# Editing a minibinder against RNA polymerase subunit sigma-24

A phenylalanine of the target, approached by two binder helices at once, marks this site on RNA polymerase subunit sigma-24 from the Parcubacteria group. All structures are predictions, and changes in binding are computed from them rather than measured.

Target sequence, possibly a single domain: MGVGQDSFISYYEKYKDKIYLYFLYRVNFNRDTAEDLTSEVFLKALKSFENFDHNRSFQAWIYAIAHNHLVNYYRTAKREVELTENIFSTKEDIKKIEVNYELDLVLKEINGLEDSDKEILLMRFVDELTNPEIADLLDKEEGAIRTKISRSLDKLRKKLEK

Starting minibinder, 88 residues: GDDIEDELSELAKEILEALREFAELEKSNPGGNDDKLRGIASHIKKLKGNAEKALQDDDDDDDEEDFKKFIEILLMILEIALRRFESQ

Co-folded model of the target and the binder:
């Protein structure tokens, strides 16, 4: 067995479930779609593995591949869906937001956040990416990520207290 | 992350999934899925208890504090969901 193949297999086993969950939360919990996107990401990763800089985080690298793949998936399907809305509602239900249900009202308040705020919270608290990893992924400064997380949490808390 | 952050992340994932299932059942048949909603409400009460215990573990780690703030927000949403269920 080649050393590169053993190393990739170890990374695959470590990260396959994490990448699956990344997609699951971003494709309306469609398990078949999340499985397909996950397989496609790791195939892309395998094909590019010799170009992976082993002085850098594999986690940052594989999540960058997954994020770019998700963007292409929505562009190809001609879908432009807010990522947090996929977690809390279906695409069709977003247009018909009625105030008759308190949980739907809470989801509407979360929709008041920018898409980037919602994505940063998912990356930090669900995907467990570190602030430097999120900064690298989004091409932003770490301080800006820390500030955005703090402000997004404060916005949500204030909306829920009203 | 360390063991505490992993536990908080898993708790957050369970809360988000439970909230999603609750919202889906409410939309598909308002007031008509009592047994399934009662099961989710019981699970939500358990998640609320776990969240309250996690918030009592007062550690001065800044990263852990952000997780606790996120859990507090999820807890507020859980309380709204439970009140919605109980008021019907």
């Amino acid at each position: 067995m080649g050393v590169g193949q053993d190393s990739f297999i170890s990374y695959y086993e470590k990260y396959k479930d994490k990448i699956y969950l990344y997609f699951l939360y971003r494709v309306n919990f469609n398990r078949d779609t999340a499985e397909d996107l996950t397989s496609e990401v790791f195939l892309k990763a395998l094909k590019s593995f010799e170009n992976f800089d082993h002085n850098r985080s594999f986690q940052a690298w594989i999540y960058a591949i997954a994020h770019n793949h998700l963007v292409n998936y929505y562009r190809t399907a001609k879908r432009e869906v807010e990522l947090t809305e996929n977690i809390f509602s279906t695409k069709e239900d977003i247009k018909k937001i009625e105030v008759n249900y308190e949980l739907d009202l809470v989801l509407k308040e979360i929709n008041g956040l920018e898409d980037s705020d919602k994505e940063i919270l998912l990356m930090r608290f669900v995907d467990e990416l570190t602030n430097p990893e999120i900064a690298d992924l989004l091409d932003k400064e770490e301080g800006a990520i820390r500030t955005k997380i703090s402000r997004s949490l404060d916005k949500l808390r204030k909306k829920l207290e009203k | 992350g360390d063991d505490i952050e992993d536990e908080l992340s898993e708790l957050a994932k369970e809360i988000l999934e439970a909230l999603r299932e609750f919202a889906e059942l409410e939309k598909s048949n308002p007031g008509g899925n009592d047994d399934k909603l009662r099961g989710i409400a019981s699970h939500i009460k358990k998640l609320k208890g776990n969240a309250e215990k996690a918030l009592q573990d007062d550690d001065d780690d800044d990263d852990e504090e952000d997780f606790k703030k996120f859990i507090e927000i999820l807890l507020m949403i859980l309380e709204i969901a439970l009140r919605r269920f109980e008021s019907q």

That residue, target Phe125, meets Asp66, Phe67 and Phe70 of binder helix 3, which continues across target Leu153, Leu160 and Val106. Binder helix 1 runs past target Glu128, Val126, Tyr25 and Phe29. Every edit is in the binder, and each variant is built on and compared with the reference, the best design so far.

## Helix 1 and the Tyr25 and Phe29 patch

In D6R+R20H, the original Asp6 lies near the like-charged target Glu128, while Arg20 touches target Phe29 and hydrogen-bonds to the Asn28 backbone. The variant ranks better and becomes the reference. His20 keeps the Phe29 contact, and binder Glu17 gains a hydrogen bond to target Tyr25. Arg6 only grazes Glu128, so relief of repulsion may contribute, though neither edit is isolated.

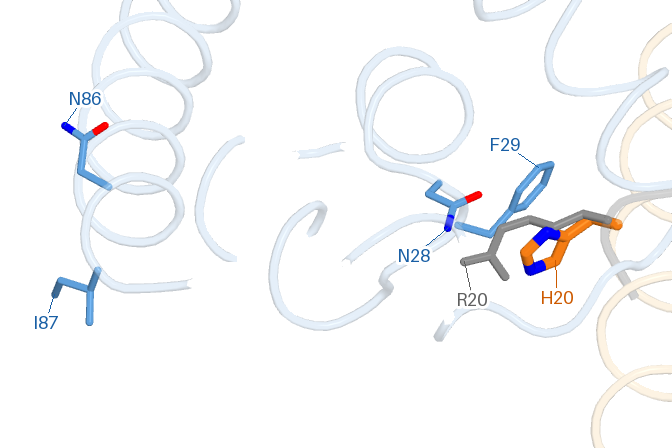
R20H, with the old side chain gray, the new one orange, and target Asn28, Phe29, Asn86 and Ile87 blue. Each close-up shows one of several predicted models, with close polar atoms joined by dashes; the text goes by what most predictions agree on, which may be fewer bonds.

L16Y+M76F enlarges a leucine that skims target Phe29 and Val126, and replaces a methionine resting on target Leu160 and Glu161. Predicted affinity is far lower. Tyr16 reaches target Tyr25 and Phe29, while Phe76 keeps only Leu160. One or both rigid rings may be too bulky for a close fit.

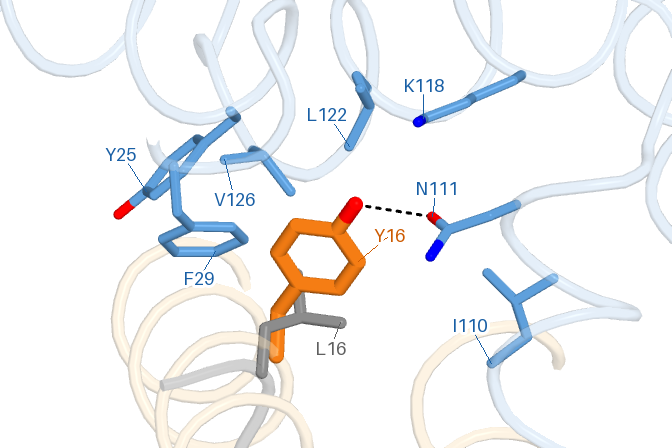
L16Y among target residues including Tyr25, Phe29 and Val126.

H20N+A23V alters the histidine on target Phe29 and an alanine in faint contact with target Leu103 and Leu107. It underperforms badly in silico. Asn20 still meets Phe29, and Val23 touches target Ile94. Lost ring-to-ring packing could be responsible, as could valine's poorer fit in a helix.

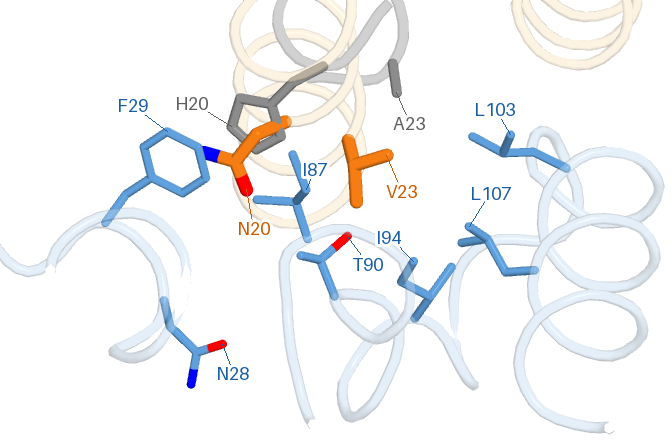
H20N+A23V with nearby target residues, including Phe29, Ile94 and Leu103.

In A12I+K13R+E26M, Ala12 and Glu26 initially brush target Phe125 and Leu103, respectively, while Lys13 lies against target Tyr25 and Val126 and pairs with Glu128. This variant outperforms the reference in silico, and all three edits carry forward. Ile12 packs against Phe125. Arg13 keeps the salt bridge, reaches target Leu21 and adds hydrogen bonds with Tyr25 and the Val126 backbone. Met26 has no stable contact, so the fuller packing and bonding at 12 and 13 are the likelier causes.

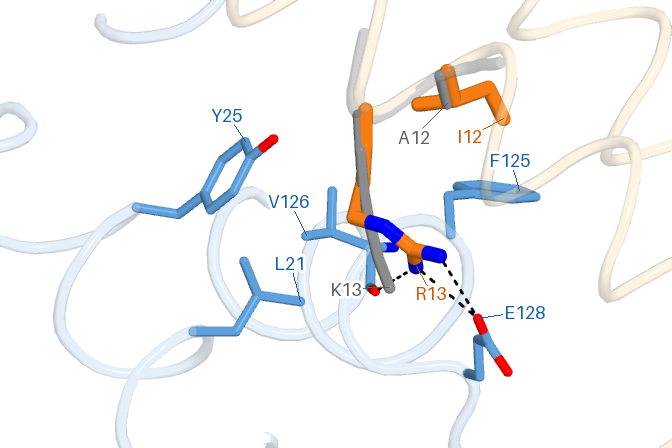
A12I+K13R beside target Leu21, Tyr25, Phe125, Val126 and Glu128.

## The Leu103 patch and the binder scaffold

L19Q+F22H+E24D replaces Leu19, at the edge of target Leu103, Phe22, which rests on it, and Glu24, which has no lasting target contact. The combination is predicted to be severely damaging. No reliable bound arrangement emerges, so new contacts cannot be assigned. Making two hydrophobic positions polar may weaken the interface or the binder's own core.

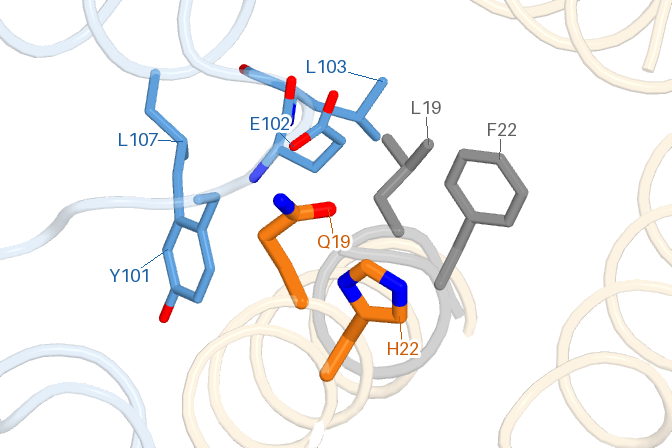
L19Q+F22H laid onto the earlier design's pose, near target Tyr101, Glu102, Leu103 and Leu107.

F22P+I77M changes the same phenylalanine and an isoleucine lying on target Val106 and Leu160. The variant ranks worse. Pro22 still touches target Leu103 and Met77 adds target Ile110, but binder Ile73 loses Leu160. Proline lacks the backbone hydrogen that a helix needs, making distortion a plausible cause.

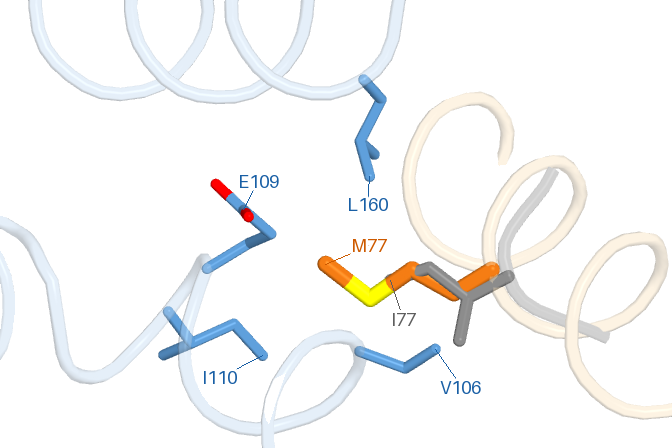
I77M with target Val106, Glu109, Ile110 and Leu160.

A41V+I44L edits two helix 2 residues outside the interface. The ranking is essentially unchanged, and the reference stays. Neither new side chain engages the target, and the scaffold appears to absorb these modest hydrophobic swaps.

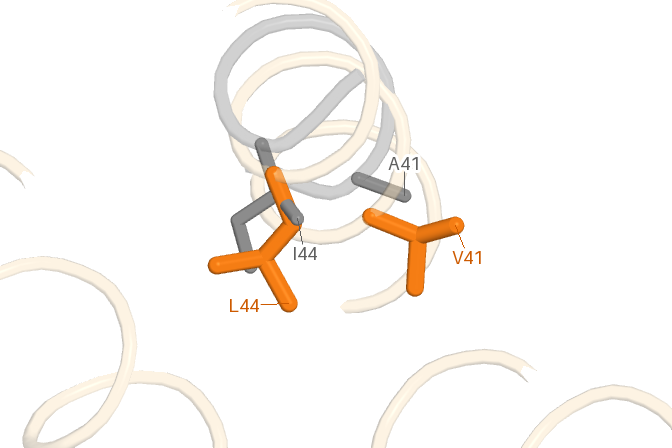
A41V+I44L, with no target residue close enough to draw.

## Helix 3 from Phe125 to Glu161

In E72Y+M76L, Glu72 starts just within reach of target Arg157, and Met76 sits on target Leu160 and Glu161. The pair is predicted to be tolerated, without advantage, and is not kept. Tyr72 lies against Arg157 and hydrogen-bonds to Glu161, while Leu76 retains only Leu160. The added contacts may simply offset the lost one.

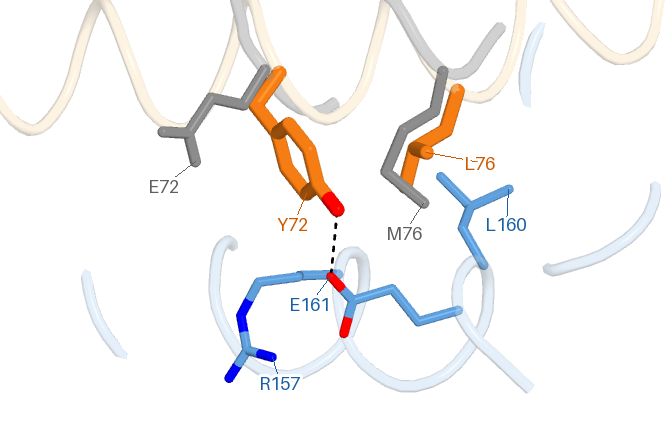
E72Y+M76L facing target Arg157, Leu160 and Glu161.

D66M+F67T replaces an aspartate touching target Phe125, Ile149 and Leu153, and a phenylalanine covering target Arg124 and Phe125. Predicted affinity is lower. Met66 adds target Ser150, but Thr67 no longer reaches Arg124. A small polar side chain probably cannot replace the ring's broad surface, although either edit could contribute.

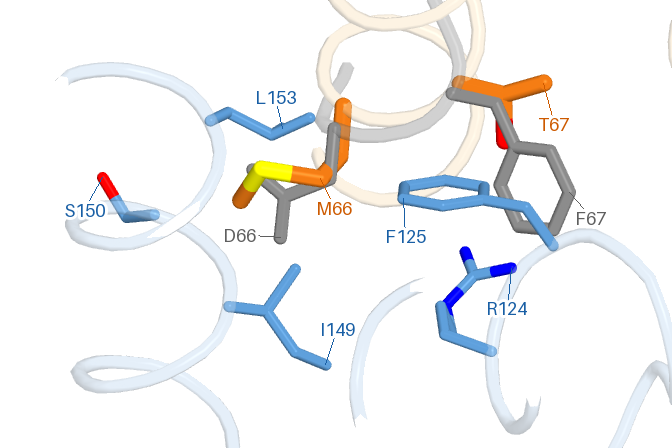
D66M+F67T near target Arg124, Phe125, Ile149, Ser150 and Leu153.

F70L+I73M+R84L spans helix 3. Phe70 bridges target Phe125 and Leu153, Ile73 nestles among target Leu153, Leu156, Arg157 and Leu160, and Arg84 forms a salt bridge with target Glu102. The result ranks far worse. Leu70 and Met73 keep the same partners, Leu84 touches Glu102 and target Leu103 without the charge pair, and binder Ile12 slips off Phe125. Looser packing around Phe125 is one possible explanation.

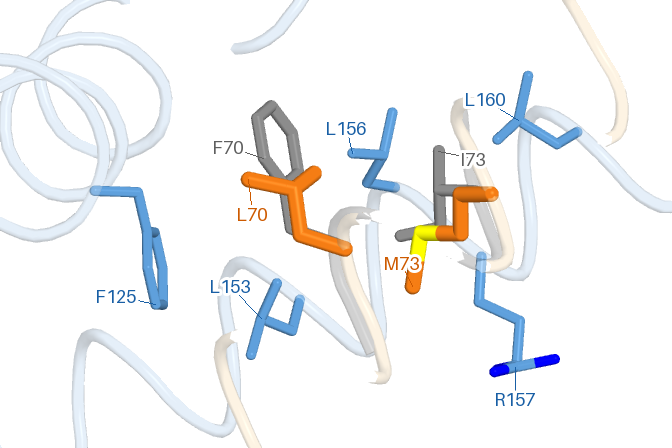
F70L+I73M against target Phe125, Leu153, Leu156, Arg157 and Leu160.

## The Phe29 and Arg157 edges, and the binder loops

D2A+E17M removes two acids: Asp2, which has no stable target partner, and Glu17, which lies on target Tyr25 and Phe29 and hydrogen-bonds to the former. The change is predicted to be advantageous, and both edits enter the reference. Met17 keeps only Phe29, and Ala2 remains uninvolved. Contacts alone do not explain the gain, but methionine may be cheaper than a carboxylate to bury beside an aromatic ring.

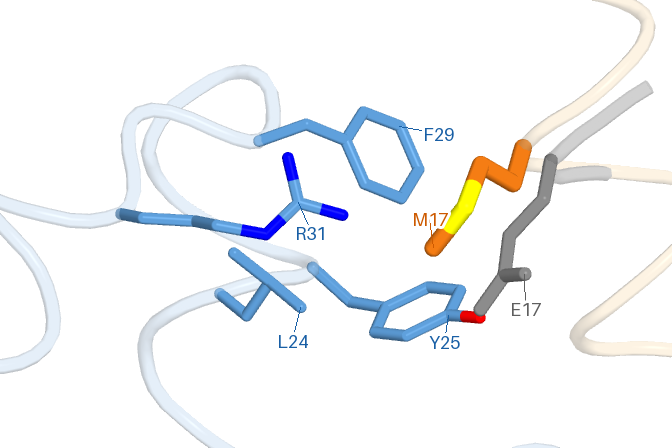
E17M beside target Leu24, Tyr25, Phe29 and Arg31.

K69D+M76Q exchanges a lysine on target Leu153 and the methionine now on target Arg157 and Leu160. It ranks level with the reference, which stands. Asp69 forms a salt bridge with Arg157, perhaps compensating as Gln76 and binder Ile73 lose their packing there.

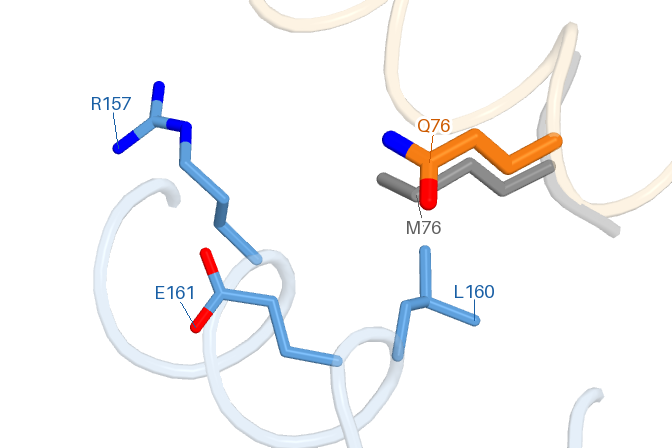
M76Q with target Arg157, Leu160 and Glu161.

I4A+K69D+A81S repeats that lysine edit alongside changes to Ile4 and Ala81, neither in steady contact with the target. Predicted affinity hardly moves, and nothing carries forward. Ser81 grazes target Val106, and Asp69 only skims target Leu153 and Arg157, suggesting that its salt bridge is not dependable.

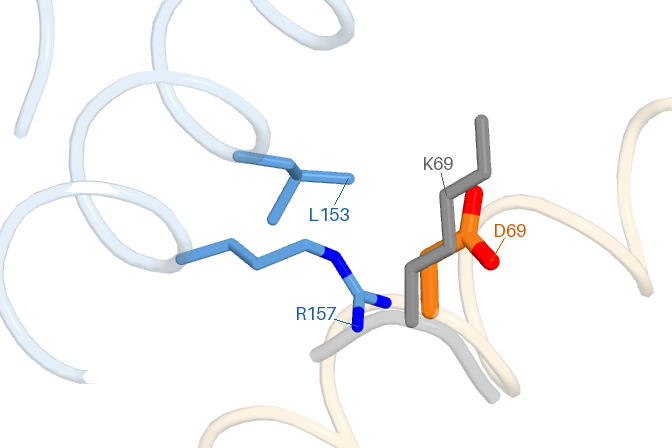
K69D near target Leu153 and Arg157.

G32K+D58E alters two loop residues that do not engage the target. The variant ranks about the same and is set aside. Both positions stay free of the target, consistent with a neutral result, although binder Leu19 and Phe70 pick up target Val106 and Leu103, respectively.

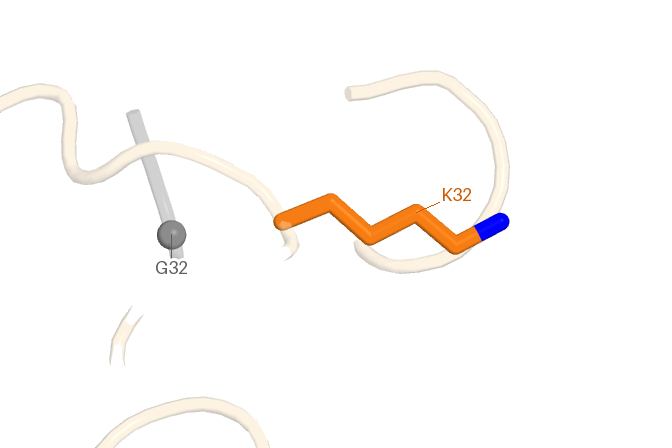
G32K, with no target residue near enough to show.

## Contacts along both binding helices

In R13I+H20Y, the outgoing Arg13 bonds with target Tyr25, Val126 and Glu128, while His20 rests on target Asn28 and Phe29. In silico, the variant underperforms by a wide margin. Ile13 keeps the packing but loses the hydrogen bonds and salt bridge, and Tyr20 keeps only Phe29. New contacts from binder Met17 and Lys27 do not compensate. The lost polar network is a likely cause, though the larger ring at 20 may share the blame.

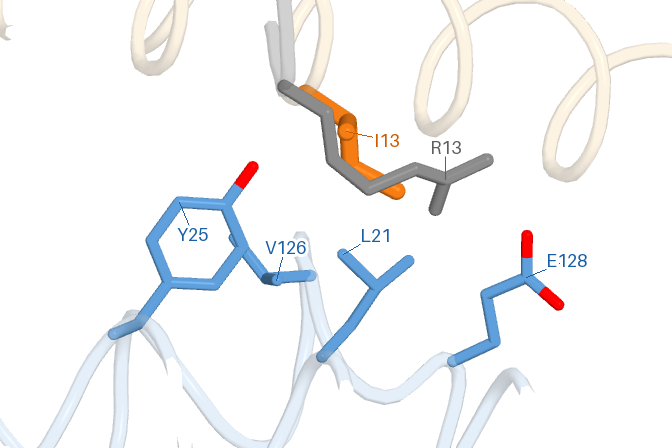
R13I among target Leu21, Tyr25, Val126 and Glu128.

F22Y+D66H modifies the ring on target Leu103 and the aspartate on target Phe125 and Leu153. The edits are predicted to be tolerated, with no gain, and are not adopted. Tyr22 preserves its contact, suggesting that a similar aromatic ring serves there. His66 adds target Arg146 and Ile149 without evident benefit.

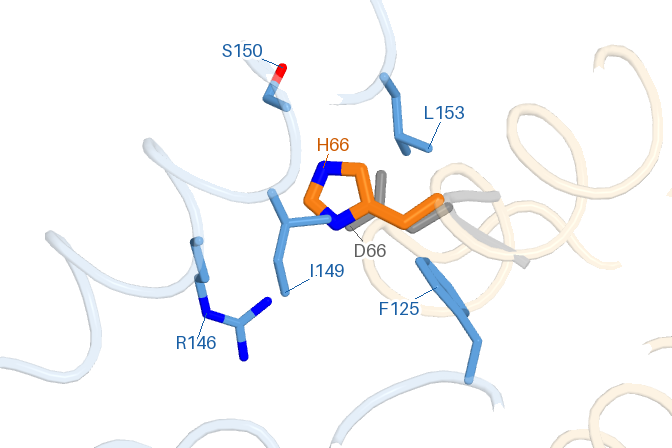
D66H with target Phe125, Arg146, Ile149, Ser150 and Leu153.

I73A+M76S shortens two side chains that together cover target Leu153, Leu156, Arg157 and Leu160. The ranking holds roughly steady, leaving the reference in place. Ala73 touches only Leu156, Ser76 has no stable partner, and binder Phe70 gains Leu156. That ring may partly compensate, but the contacts do not fully explain why so much packing is dispensable.

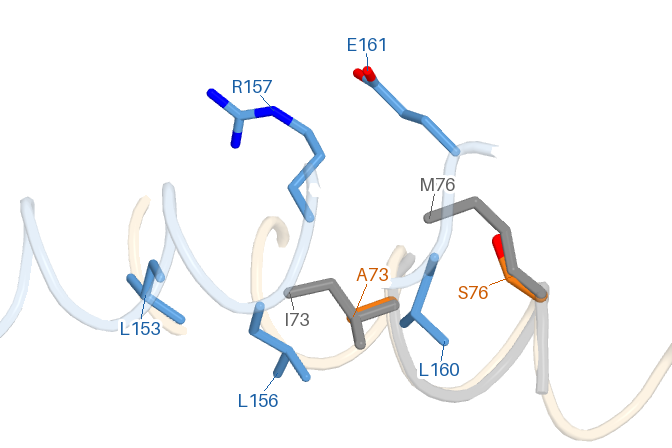
I73A+M76S opposite target Leu153, Leu156, Arg157, Leu160 and Glu161.

D57Q+M76Q+R84I replaces Met76, on target Arg157 and Leu160, along with Asp57 and Arg84, which lack steady target contacts in this reference. Predicted affinity is much the same, so the edits are dropped. Gln57 stays uninvolved, Gln76 merely brushes Leu160, and Ile84 meets target Leu103, possibly an even trade.

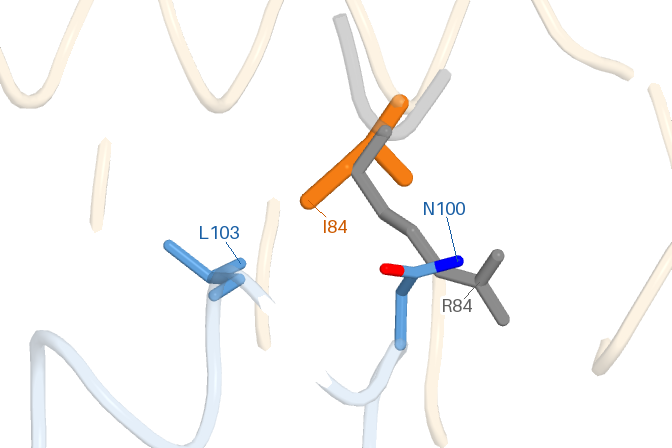
R84I beside target Asn100 and Leu103.

## The whole interface

The best design overall carries D2A+D6R+A12I+K13R+E17M+R20H+E26M. It ranks far better than the start, and its interface is predicted with confidence.

Final sequence: GADIERELSELIREILMALHEFAELMKSNPGGNDDKLRGIASHIKKLKGNAEKALQDDDDDDDEEDFKKFIEILLMILEIALRRFESQ

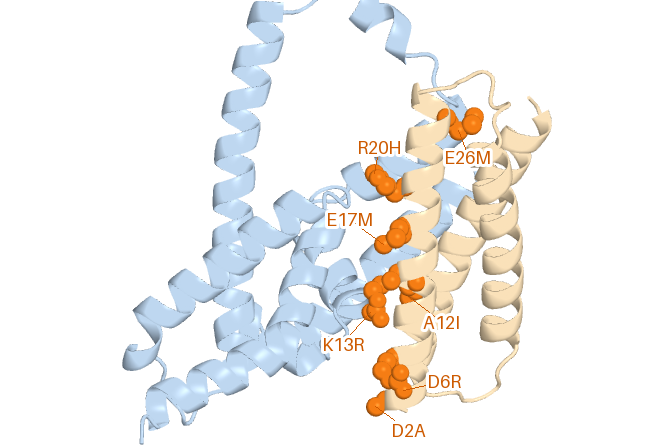
The final complex, with the target pale blue, the binder pale orange and side chains that differ from the start as orange spheres.

The predictions favor a binder that surrounds target Phe125 with large hydrophobic side chains, here Ile12, Phe67 and Phe70. Next to this cluster they favor arginine at binder position 13, bonding to target Glu128 and the Val126 backbone, and no acid at position 6. Binder Met17 and His20 suit target Phe29, while phenylalanine or tyrosine at 22 suits target Leu103. Binder Glu5 and Asp63 also pair with target Arg124, though no edit tests them.

Binder positions 69, 73, 76 and 84 appear more permissive, despite the extensive contacts of Ile73. The predictions disfavor variants that shrink the rings at 67 or 70, put tyrosine at 16, make 19 and 22 polar, put proline at 22, strip the polar bonds from 13, or swap His20 for asparagine or tyrosine. Because every variant combines edits, each of these preferences remains an inference.